Client: The target is the PpiC domain of mouse peptidyl-prolyl cis-trans isomerase NIMA-interacting 1.

Target sequence: PAKVRCSHLLVKHSQSRRPSSWRQEKITRSKEEALELINGYIQKIKSGEEDFESLASQFSDCSSAKARGDLGPFSRGQMQKPFEDASFALRTGEMSGPVFTDSGIHIILRTE

Starting minibinder: GVFRTFELLLEAMKQQDWDRAERYVKILEKELGISMDVKNMEAHERVVAFNKVEEFLEEIRRANQ

Predicted complex (target, then binder):
């Protein structure tokens, strides 16, 4: 498709490009700890214990948490390449595994 | 005016000309009190900002019909 629409849950770490978010002025968790958090969220979503939008609203280090993780539509060429490739490989309704960018570690849900 | 400055901002963002986008944002900051650091935004943040500017311009255009 020419465009997709995705939501994401971002967990930042100390090596993130900008280790700061609305949740925490200075993010000090390690990259390994961030991956552990991401994997835990994925497990809760897949088990049905939590839904993606709820976890994104509470725990994402991106300001899109206020929109339940929604980033709106985008085309190729706009996102960092790992994020783009993961997003365009998803079918509508499908969720990614952990996706690494210089921002941190993402879970991506394609919504359109 | 302010509307034209938003149009120029959208064009600069579409072309990924972040130096020019920053100049337009500074004009809007001065005139409207809006703060947005497009040069330091991460890619996913820039996408959200782009979509909001685009939506805002479309709403103004429709309201003027």
């Amino acid at each position: 498709p020419a465009k997709v629409r995705c939501s994401h849950l971002l967990v930042k770490h100390s090596q993130s490009r900008r280790p700061s978010s609305w949740r925490q002025e200075k993010i000090t968790r390690s990259k390994e700890e961030a991956l552990e958090l991401i994997n835990g969220y994925i497990q809760k979503i897949k088990s049905g214990e939590e839904d993606f939008e709820s976890l994104a609203s509470q725990f994402s280090d991106c300001s899109s948490a206020k929109a339940r993780g929604d980033l709106g539509p985008f085309s190729r060429g706009q996102m960092q390449k790992p994020f783009e490739d993961a997003s365009f490989a998803l079918r509508t309704g499908e969720m990614s595994g952990p996706v690494f960018t210089d921002s941190g570690i993402h879970i991506i849900l394609r919504t359109e | 005016g302010v509307f034209r400055t938003f149009e120029l901002l959208l064009e600069a963002m579409k072309q990924q000309d972040w130096d020019r986008a920053e100049r337009y944002v500074k004009i809007l900051e001065k005139e409207l009190g809006i703060s947005m650091d497009v040069k330091n935004m991460e890619a996913h943040e820039r996408v959200v900002a782009f979509n909001k500017v685009e939506e805002f311009l479309e709403e103004i255009r429709r309201a003027n019909q």

Consultant: All structures and effects discussed here come from computation, not from experiment.

Client: Does H44V weaken or strengthen binding to the target?

Consultant: Neither; predicted binding is steady. His44, in the binder's third helix, rests against the target's His8, Cys62, Leu71 and Met79. The smaller, nonpolar valine keeps Leu71 and Met79 and reaches Phe83. The binder shifts, losing hydrogen bonds to target Gly77 and Arg18 while its backbone finds Arg17, so gains may offset losses. The starting design remains the reference, the best design so far.

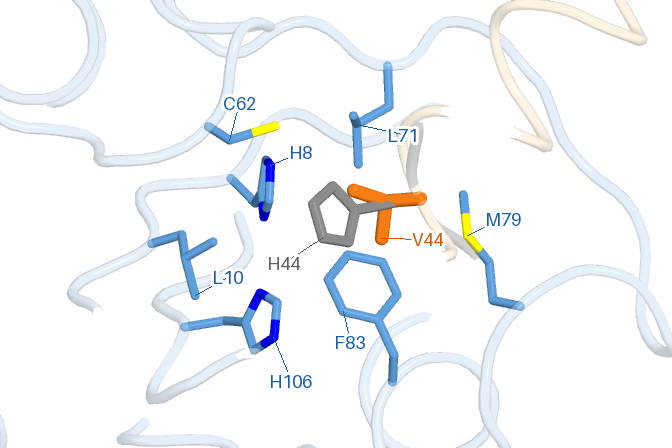
H44V, with the old side chain in gray, the new one in orange and target residues, including His8, Cys62, Leu71, Met79 and Phe83, in blue. The close-ups each come from a single predicted structure, whose polar contacts are dashed; the discussion ignores those that don't recur across predictions.

Client: What does V47F do to binding?

Consultant: It greatly weakens predicted binding. Val47, on the same binder helix, nestles against the target's Phe74, Gln78 and Met79. With phenylalanine there, the candidate has no reliable placement on the target. The patch is largely hydrophobic, but it probably lacks room for an aromatic ring.

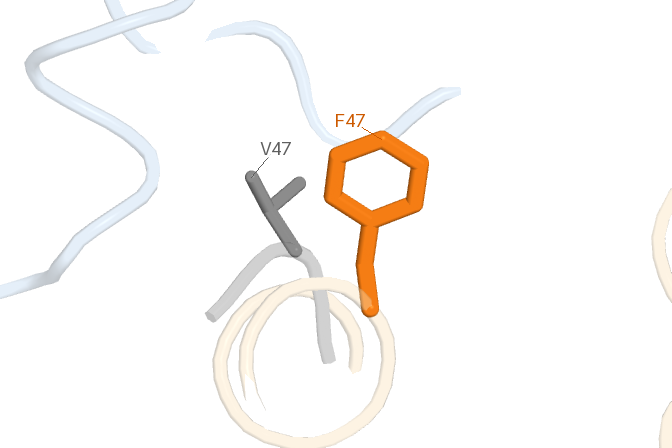
V47F, with the old binder superimposed on the new pose.

Client: Would E45Q disrupt binding to the target?

Consultant: Yes, severe disruption is predicted. The binder's Glu45, also in the third helix, has no consistent partner in the reference, and glutamine only grazes target Ser63. Elsewhere the binder gains a hydrogen bond to target Arg17, but loses those to Arg18 and Leu71, and its Ala43 leaves Met79. Removing the negative charge may matter, though the local contacts don't explain so large a drop.

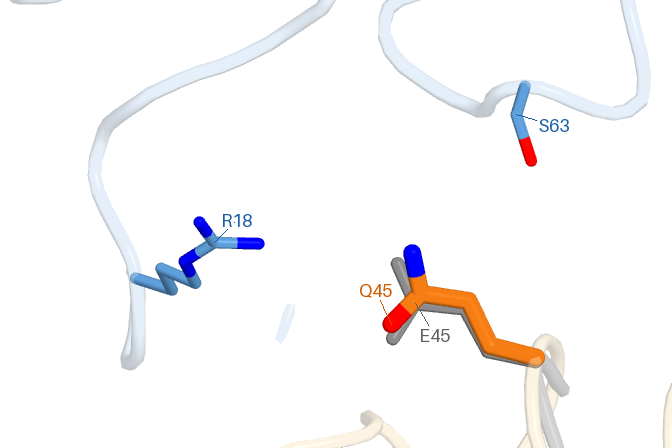
E45Q, shown with target Arg18 and Ser63.

Client: Is binding impaired by E42T?

Consultant: Yes, heavily, according to the prediction. Glu42 sits in the binder loop before the third helix, forming a salt bridge with target Lys12 and a hydrogen bond with Ser103. Threonine is neutral and branches close to the backbone, and no trustworthy complex emerges with it. Its hydroxyl seems a poor substitute for the carboxylate.

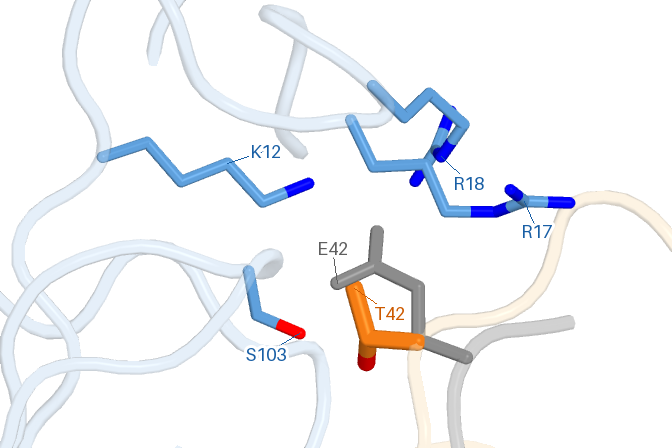
E42T among target Lys12, Arg17, Arg18 and Ser103.

Client: Does N40D bring about stronger binding than that of the reference?

Consultant: No, predicted binding weakens. Asn40, in that same binder loop, hydrogen-bonds through its backbone to target Arg18. Aspartate makes backbone hydrogen bonds and salt bridges with both Arg17 and Arg18, which looks attractive. However, binder Glu42 now lies near target Asp102, and that repulsion may help cancel the benefit.

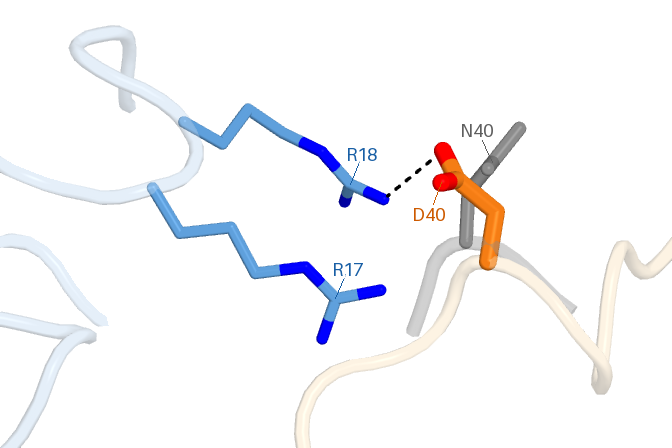
N40D beside target Arg17 and Arg18.

Client: Does Q16L weaken or strengthen binding to the target?

Consultant: Neither; it is expected to stay about level. Gln16, in an earlier binder loop, hydrogen-bonds to the backbone of target Gly77. Leucine's side chain cannot do that and merely brushes it. Binder Asn40 also loses its bond to target Arg18, while binder Glu42 settles against Arg17. The Gly77 bond appears dispensable, but with nothing gained, the reference keeps glutamine.

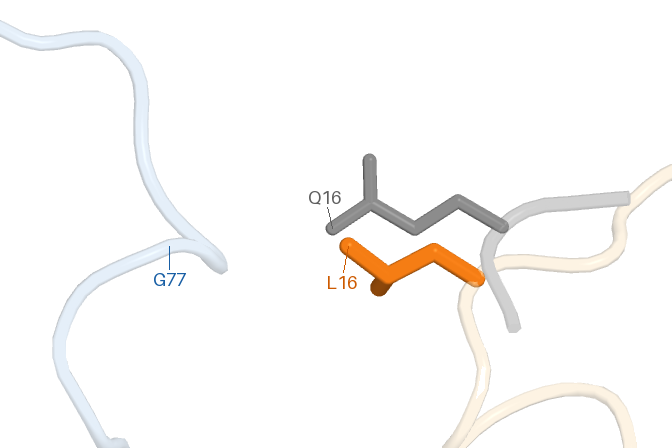
Q16L next to target Gly77.

Client: What does H44E do to binding?

Consultant: It weakens modelled binding. Glutamate keeps histidine's contacts with target His8, Leu71 and Met79, drops Cys62, and adds Phe83, His106 and a hydrogen bond to Ser103. As the binder repositions, its Glu42 loses Ser103, its Ala43 loses Met79 and its Gln16 loses Gly77. Since neutral valine is tolerated, the likely cost is burying a charge in a partly hydrophobic pocket.

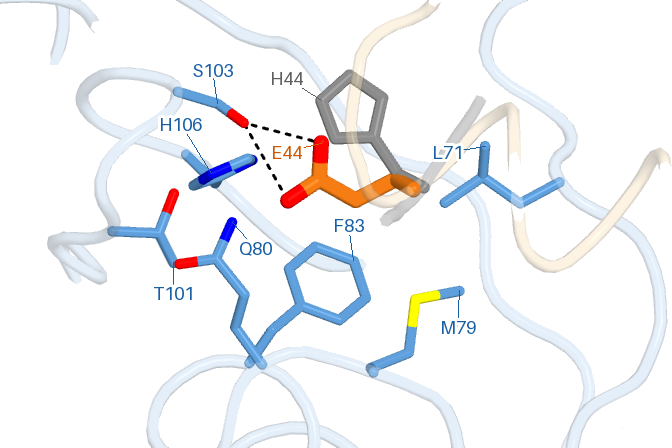
H44E with target residues including Leu71, Met79, Phe83, Ser103 and His106.

Client: Would E45K disrupt binding to the target?

Consultant: Yes, predicted binding is badly disrupted. The binder's Glu45 has no stable contact to lose, yet the lysine candidate finds no convincing pose. Charge reversal could be unfavorable near the target's positive Arg18, but that is an inference the contacts cannot confirm.

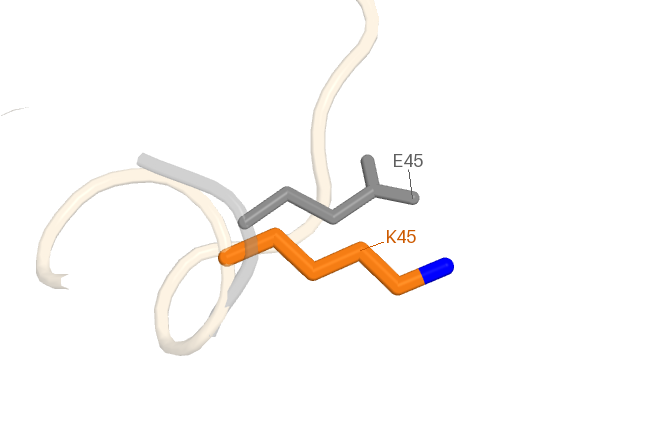
E45K, with the old binder overlaid on the new pose.

Client: Is binding impaired by E45W?

Consultant: Yes, it is predicted to be far weaker. A bulky, neutral ring replaces the binder's seemingly idle glutamate, and the bound arrangement becomes uncertain. Glutamine, lysine and tryptophan differ widely in shape but all remove the negative charge, which suggests that the charge is what counts.

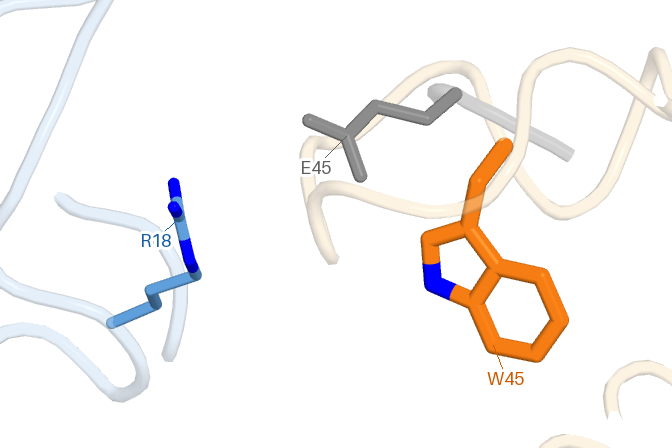
E45W near target Arg18.

Client: Does E42L bring about stronger binding than that of the reference?

Consultant: No, computed binding weakens sharply. Leucine can reproduce neither the binder glutamate's salt bridge to target Lys12 nor its hydrogen bond to Ser103, and the candidate cannot be placed with confidence. A purely hydrocarbon side chain seems ill suited to this polar, positively charged region.

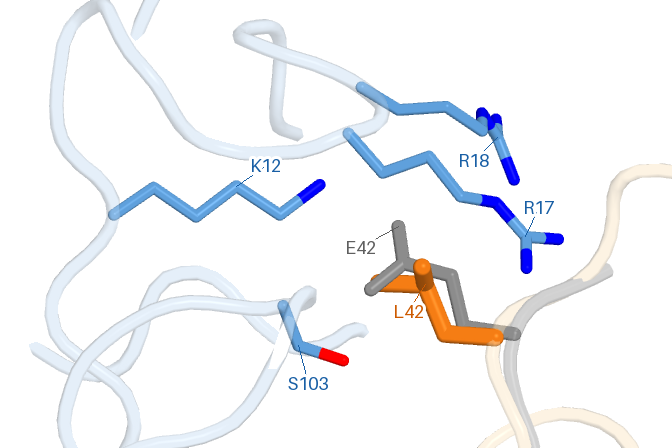
E42L, shown with target Lys12, Arg17, Arg18 and Ser103.

Client: Does N40E weaken or strengthen binding to the target?

Consultant: Neither; it's steady in the prediction, so asparagine stays. Glutamate retains the backbone hydrogen bond to target Arg18 and adds packing and a salt bridge there. Meanwhile, binder His44 loses target Cys62, and binder Asn51 loses its bond to Leu71. As with aspartate, an extra charge pair at this position brings no net gain, perhaps because of the adjustments elsewhere.

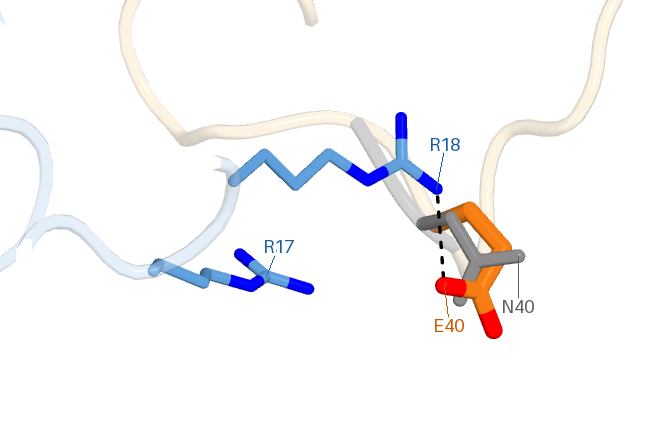
N40E alongside target Arg17 and Arg18.

Client: What does N51I do to binding?

Consultant: It weakens predicted binding by a wide margin. Asn51, in the binder's third helix, hydrogen-bonds to the backbone of target Leu71 and Pro73 and leans on that proline. Isoleucine has no side-chain donor or acceptor, and it yields no dependable pose. The asparagine amide probably fastens this part of the helix to the target's strand.

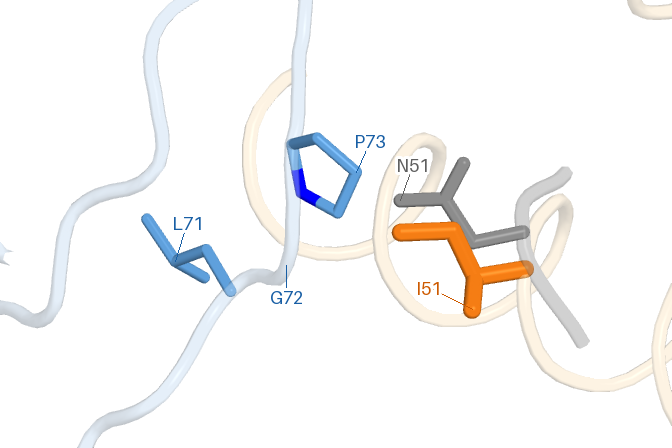
N51I beside target Leu71, Gly72 and Pro73.

Client: Would N40P disrupt binding to the target?

Consultant: Yes, a large loss is expected. Binder Asn40 holds target Arg18 through a backbone hydrogen bond, whereas proline hardly reaches it. The bond from binder Gln16 to target Gly77 also disappears. Proline restricts the backbone and lacks an amide hydrogen, so it may prevent the loop from taking a suitable shape.

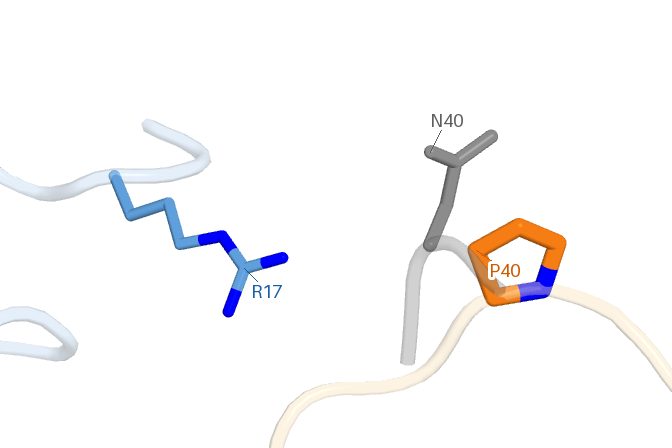
N40P near target Arg17.

Client: Is binding impaired by V47W?

Consultant: Yes, predicted binding suffers greatly. Binder Val47 fits against target Phe74, Gln78 and Met79, but the much larger tryptophan leaves the candidate without a credible bound position. Together with the phenylalanine result, this suggests a tight space where being hydrophobic is not enough and the side chain must also be compact.

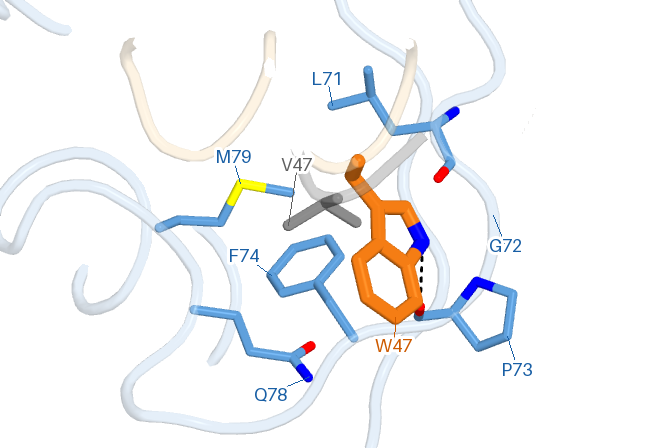
V47W with target Leu71, Gly72, Pro73, Phe74, Gln78 and Met79.

Client: Does E42Y bring about stronger binding than that of the reference?

Consultant: No, predicted binding weakens, though less than with threonine or leucine. Tyrosine lies against target Lys12, Arg17, Arg18, Asp102 and Ser103 and hydrogen-bonds to the Arg18 backbone, while the binder's loop backbone gains bonds to Arg17. This broad contact apparently falls short of replacing glutamate's salt bridge with Lys12 and hydrogen bond with Ser103.

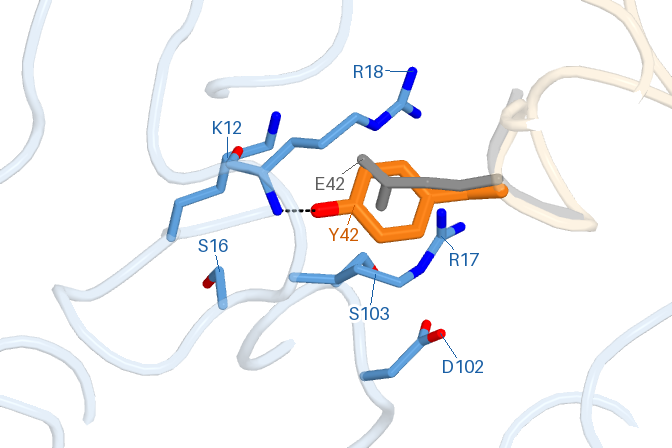
E42Y among target Lys12, Ser16, Arg17, Arg18, Asp102 and Ser103.

Client: Does E42D weaken or strengthen binding to the target?

Consultant: It strengthens predicted binding. Aspartate keeps the negative charge and the hydrogen bond to target Ser103, but its salt bridge goes to Arg17 instead of Lys12. The backbones of binder Asn40 and Met41 also bond to Arg17. Those backbone bonds appear with tyrosine too, so the advantage more plausibly comes from a carboxylate on a shorter side chain. This candidate becomes the reference.

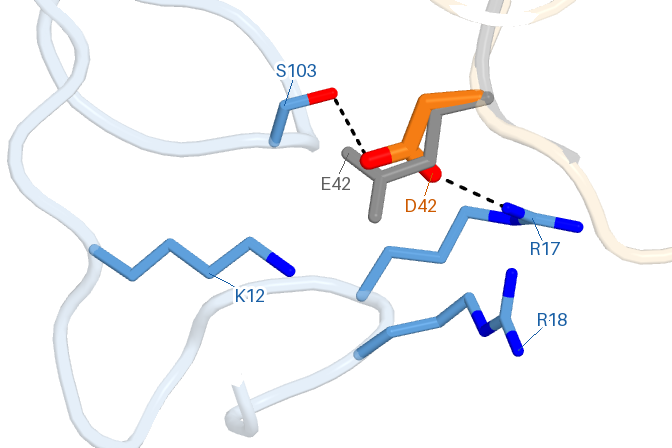
E42D with target Lys12, Arg17, Arg18 and Ser103.

Client: What does V48I do to binding?

Consultant: It slightly strengthens predicted binding over the E42D reference. At this position in the binder's third helix, both valine and isoleucine rest on target Leu71, and the extra carbon may fill the space a little better. There are possible costs, as binder His44 loses Leu71 and binder Lys52 approaches the similarly charged target Lys66. The replacement is carried forward with E42D.

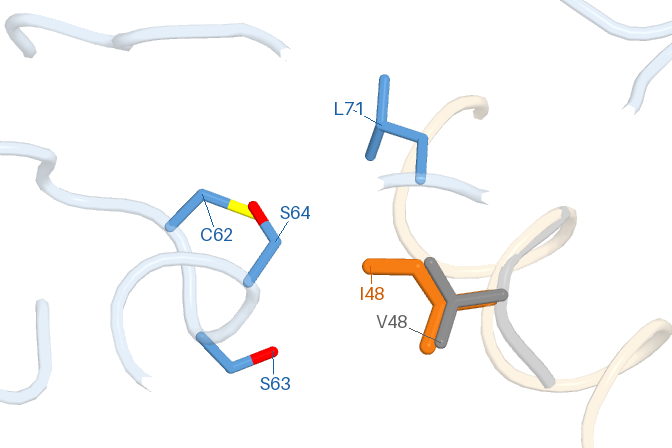
V48I with target Cys62, Ser63, Ser64 and Leu71.

Client: Would H44E disrupt binding to the target in this updated reference?

Consultant: Yes, it again weakens modelled binding. Histidine here touches target His8, Cys62 and Met79, while glutamate touches His8 and His106 and hydrogen-bonds to Ser103. Binder Asp42 gains salt bridges to target Lys12 and Arg18 but loses Ser103, and binder Ala43 trades Met79 for Gln80. In both backgrounds, glutamate seems to compete with binder position 42 for Ser103, besides bringing charge into the pocket. Histidine stays.

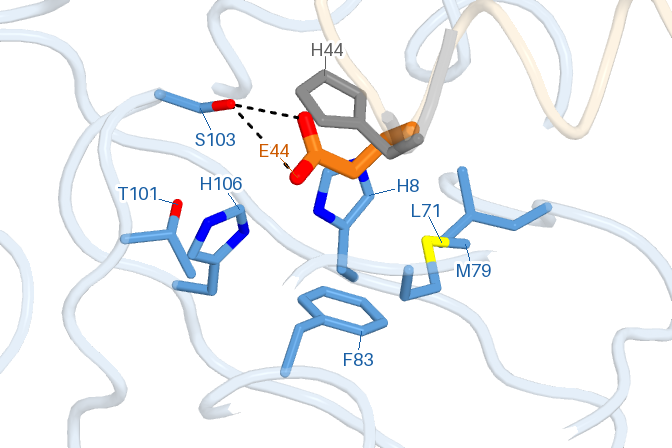
H44E in the design carrying E42D and V48I, with target residues including His8, Met79, Ser103 and His106.

Client: Is binding impaired by F50K?

Consultant: Not at all; it is predicted to be slightly enhanced. Phe50, in the binder's third helix, makes no lasting contact with the target, and lysine only skims the target's Pro73 and Gln78. A flexible, charged side chain may suit the rim of the interface better than a hydrophobic ring, but such faint contacts don't establish a cause. The replacement is kept.

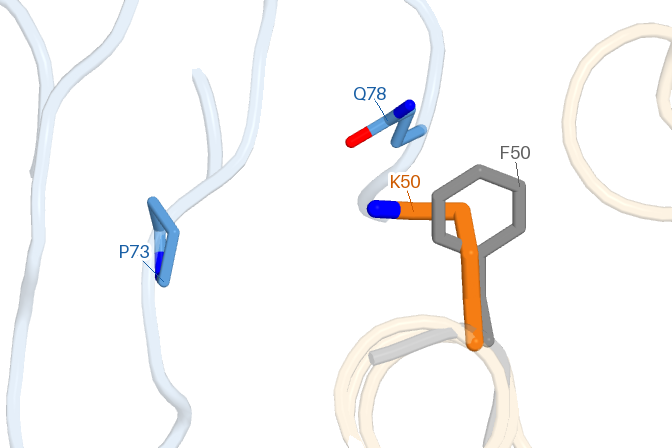
F50K near target Pro73 and Gln78.

Client: Which design comes out best overall?

Consultant: The one combining E42D, V48I and F50K. It is predicted to bind far better than the starting design, with moderate confidence in the modelled interface.

Its sequence is: GVFRTFELLLEAMKQQDWDRAERYVKILEKELGISMDVKNMDAHERVIAKNKVEEFLEEIRRANQ

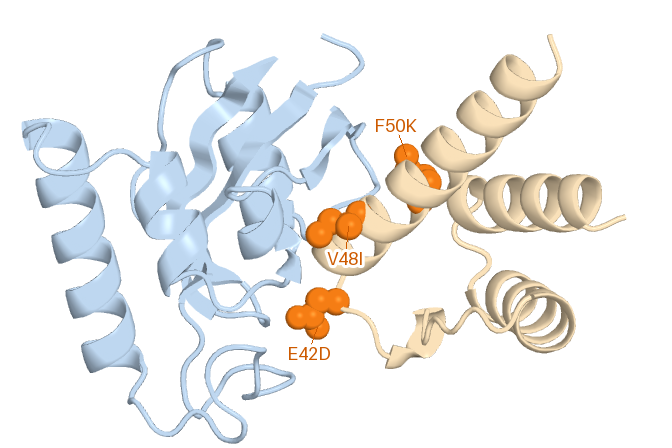
The whole final complex, with the target in pale blue, the binder in pale orange and the side chains changed by E42D, V48I and F50K as orange spheres.

Client: What does this target want from a binder?

Consultant: The predictions favor a short acidic side chain at binder position 42, where aspartate pairs with target Arg17 and hydrogen-bonds to Ser103. Beside it, the backbone of binder Asn40 engages Arg17 and Arg18. They also favor keeping binder Glu45, which forms a salt bridge with target Arg18 in the final model despite having no regular partner at the start.

Along the binder's third helix, they favor compact hydrophobic residues: Ala43 against target Met79, Val47 against Phe74 and Met79, and Ile48 against Leu71. Binder position 44 accepts histidine or valine, and the amide of binder Asn51 appears important for holding the target's backbone at Leu71 and Pro73. At the margins, binder position 16 tolerates leucine, and position 50 slightly prefers lysine to phenylalanine.

The predictions argue against proline or aspartate at binder position 40, neutral residues at 42, glutamate at 44, losing the acid at 45, large aromatics at 47 and a nonpolar substitute at 51. Extra contacts alone do not ensure a better prediction; size and charge need to suit the part of the target that each side chain faces.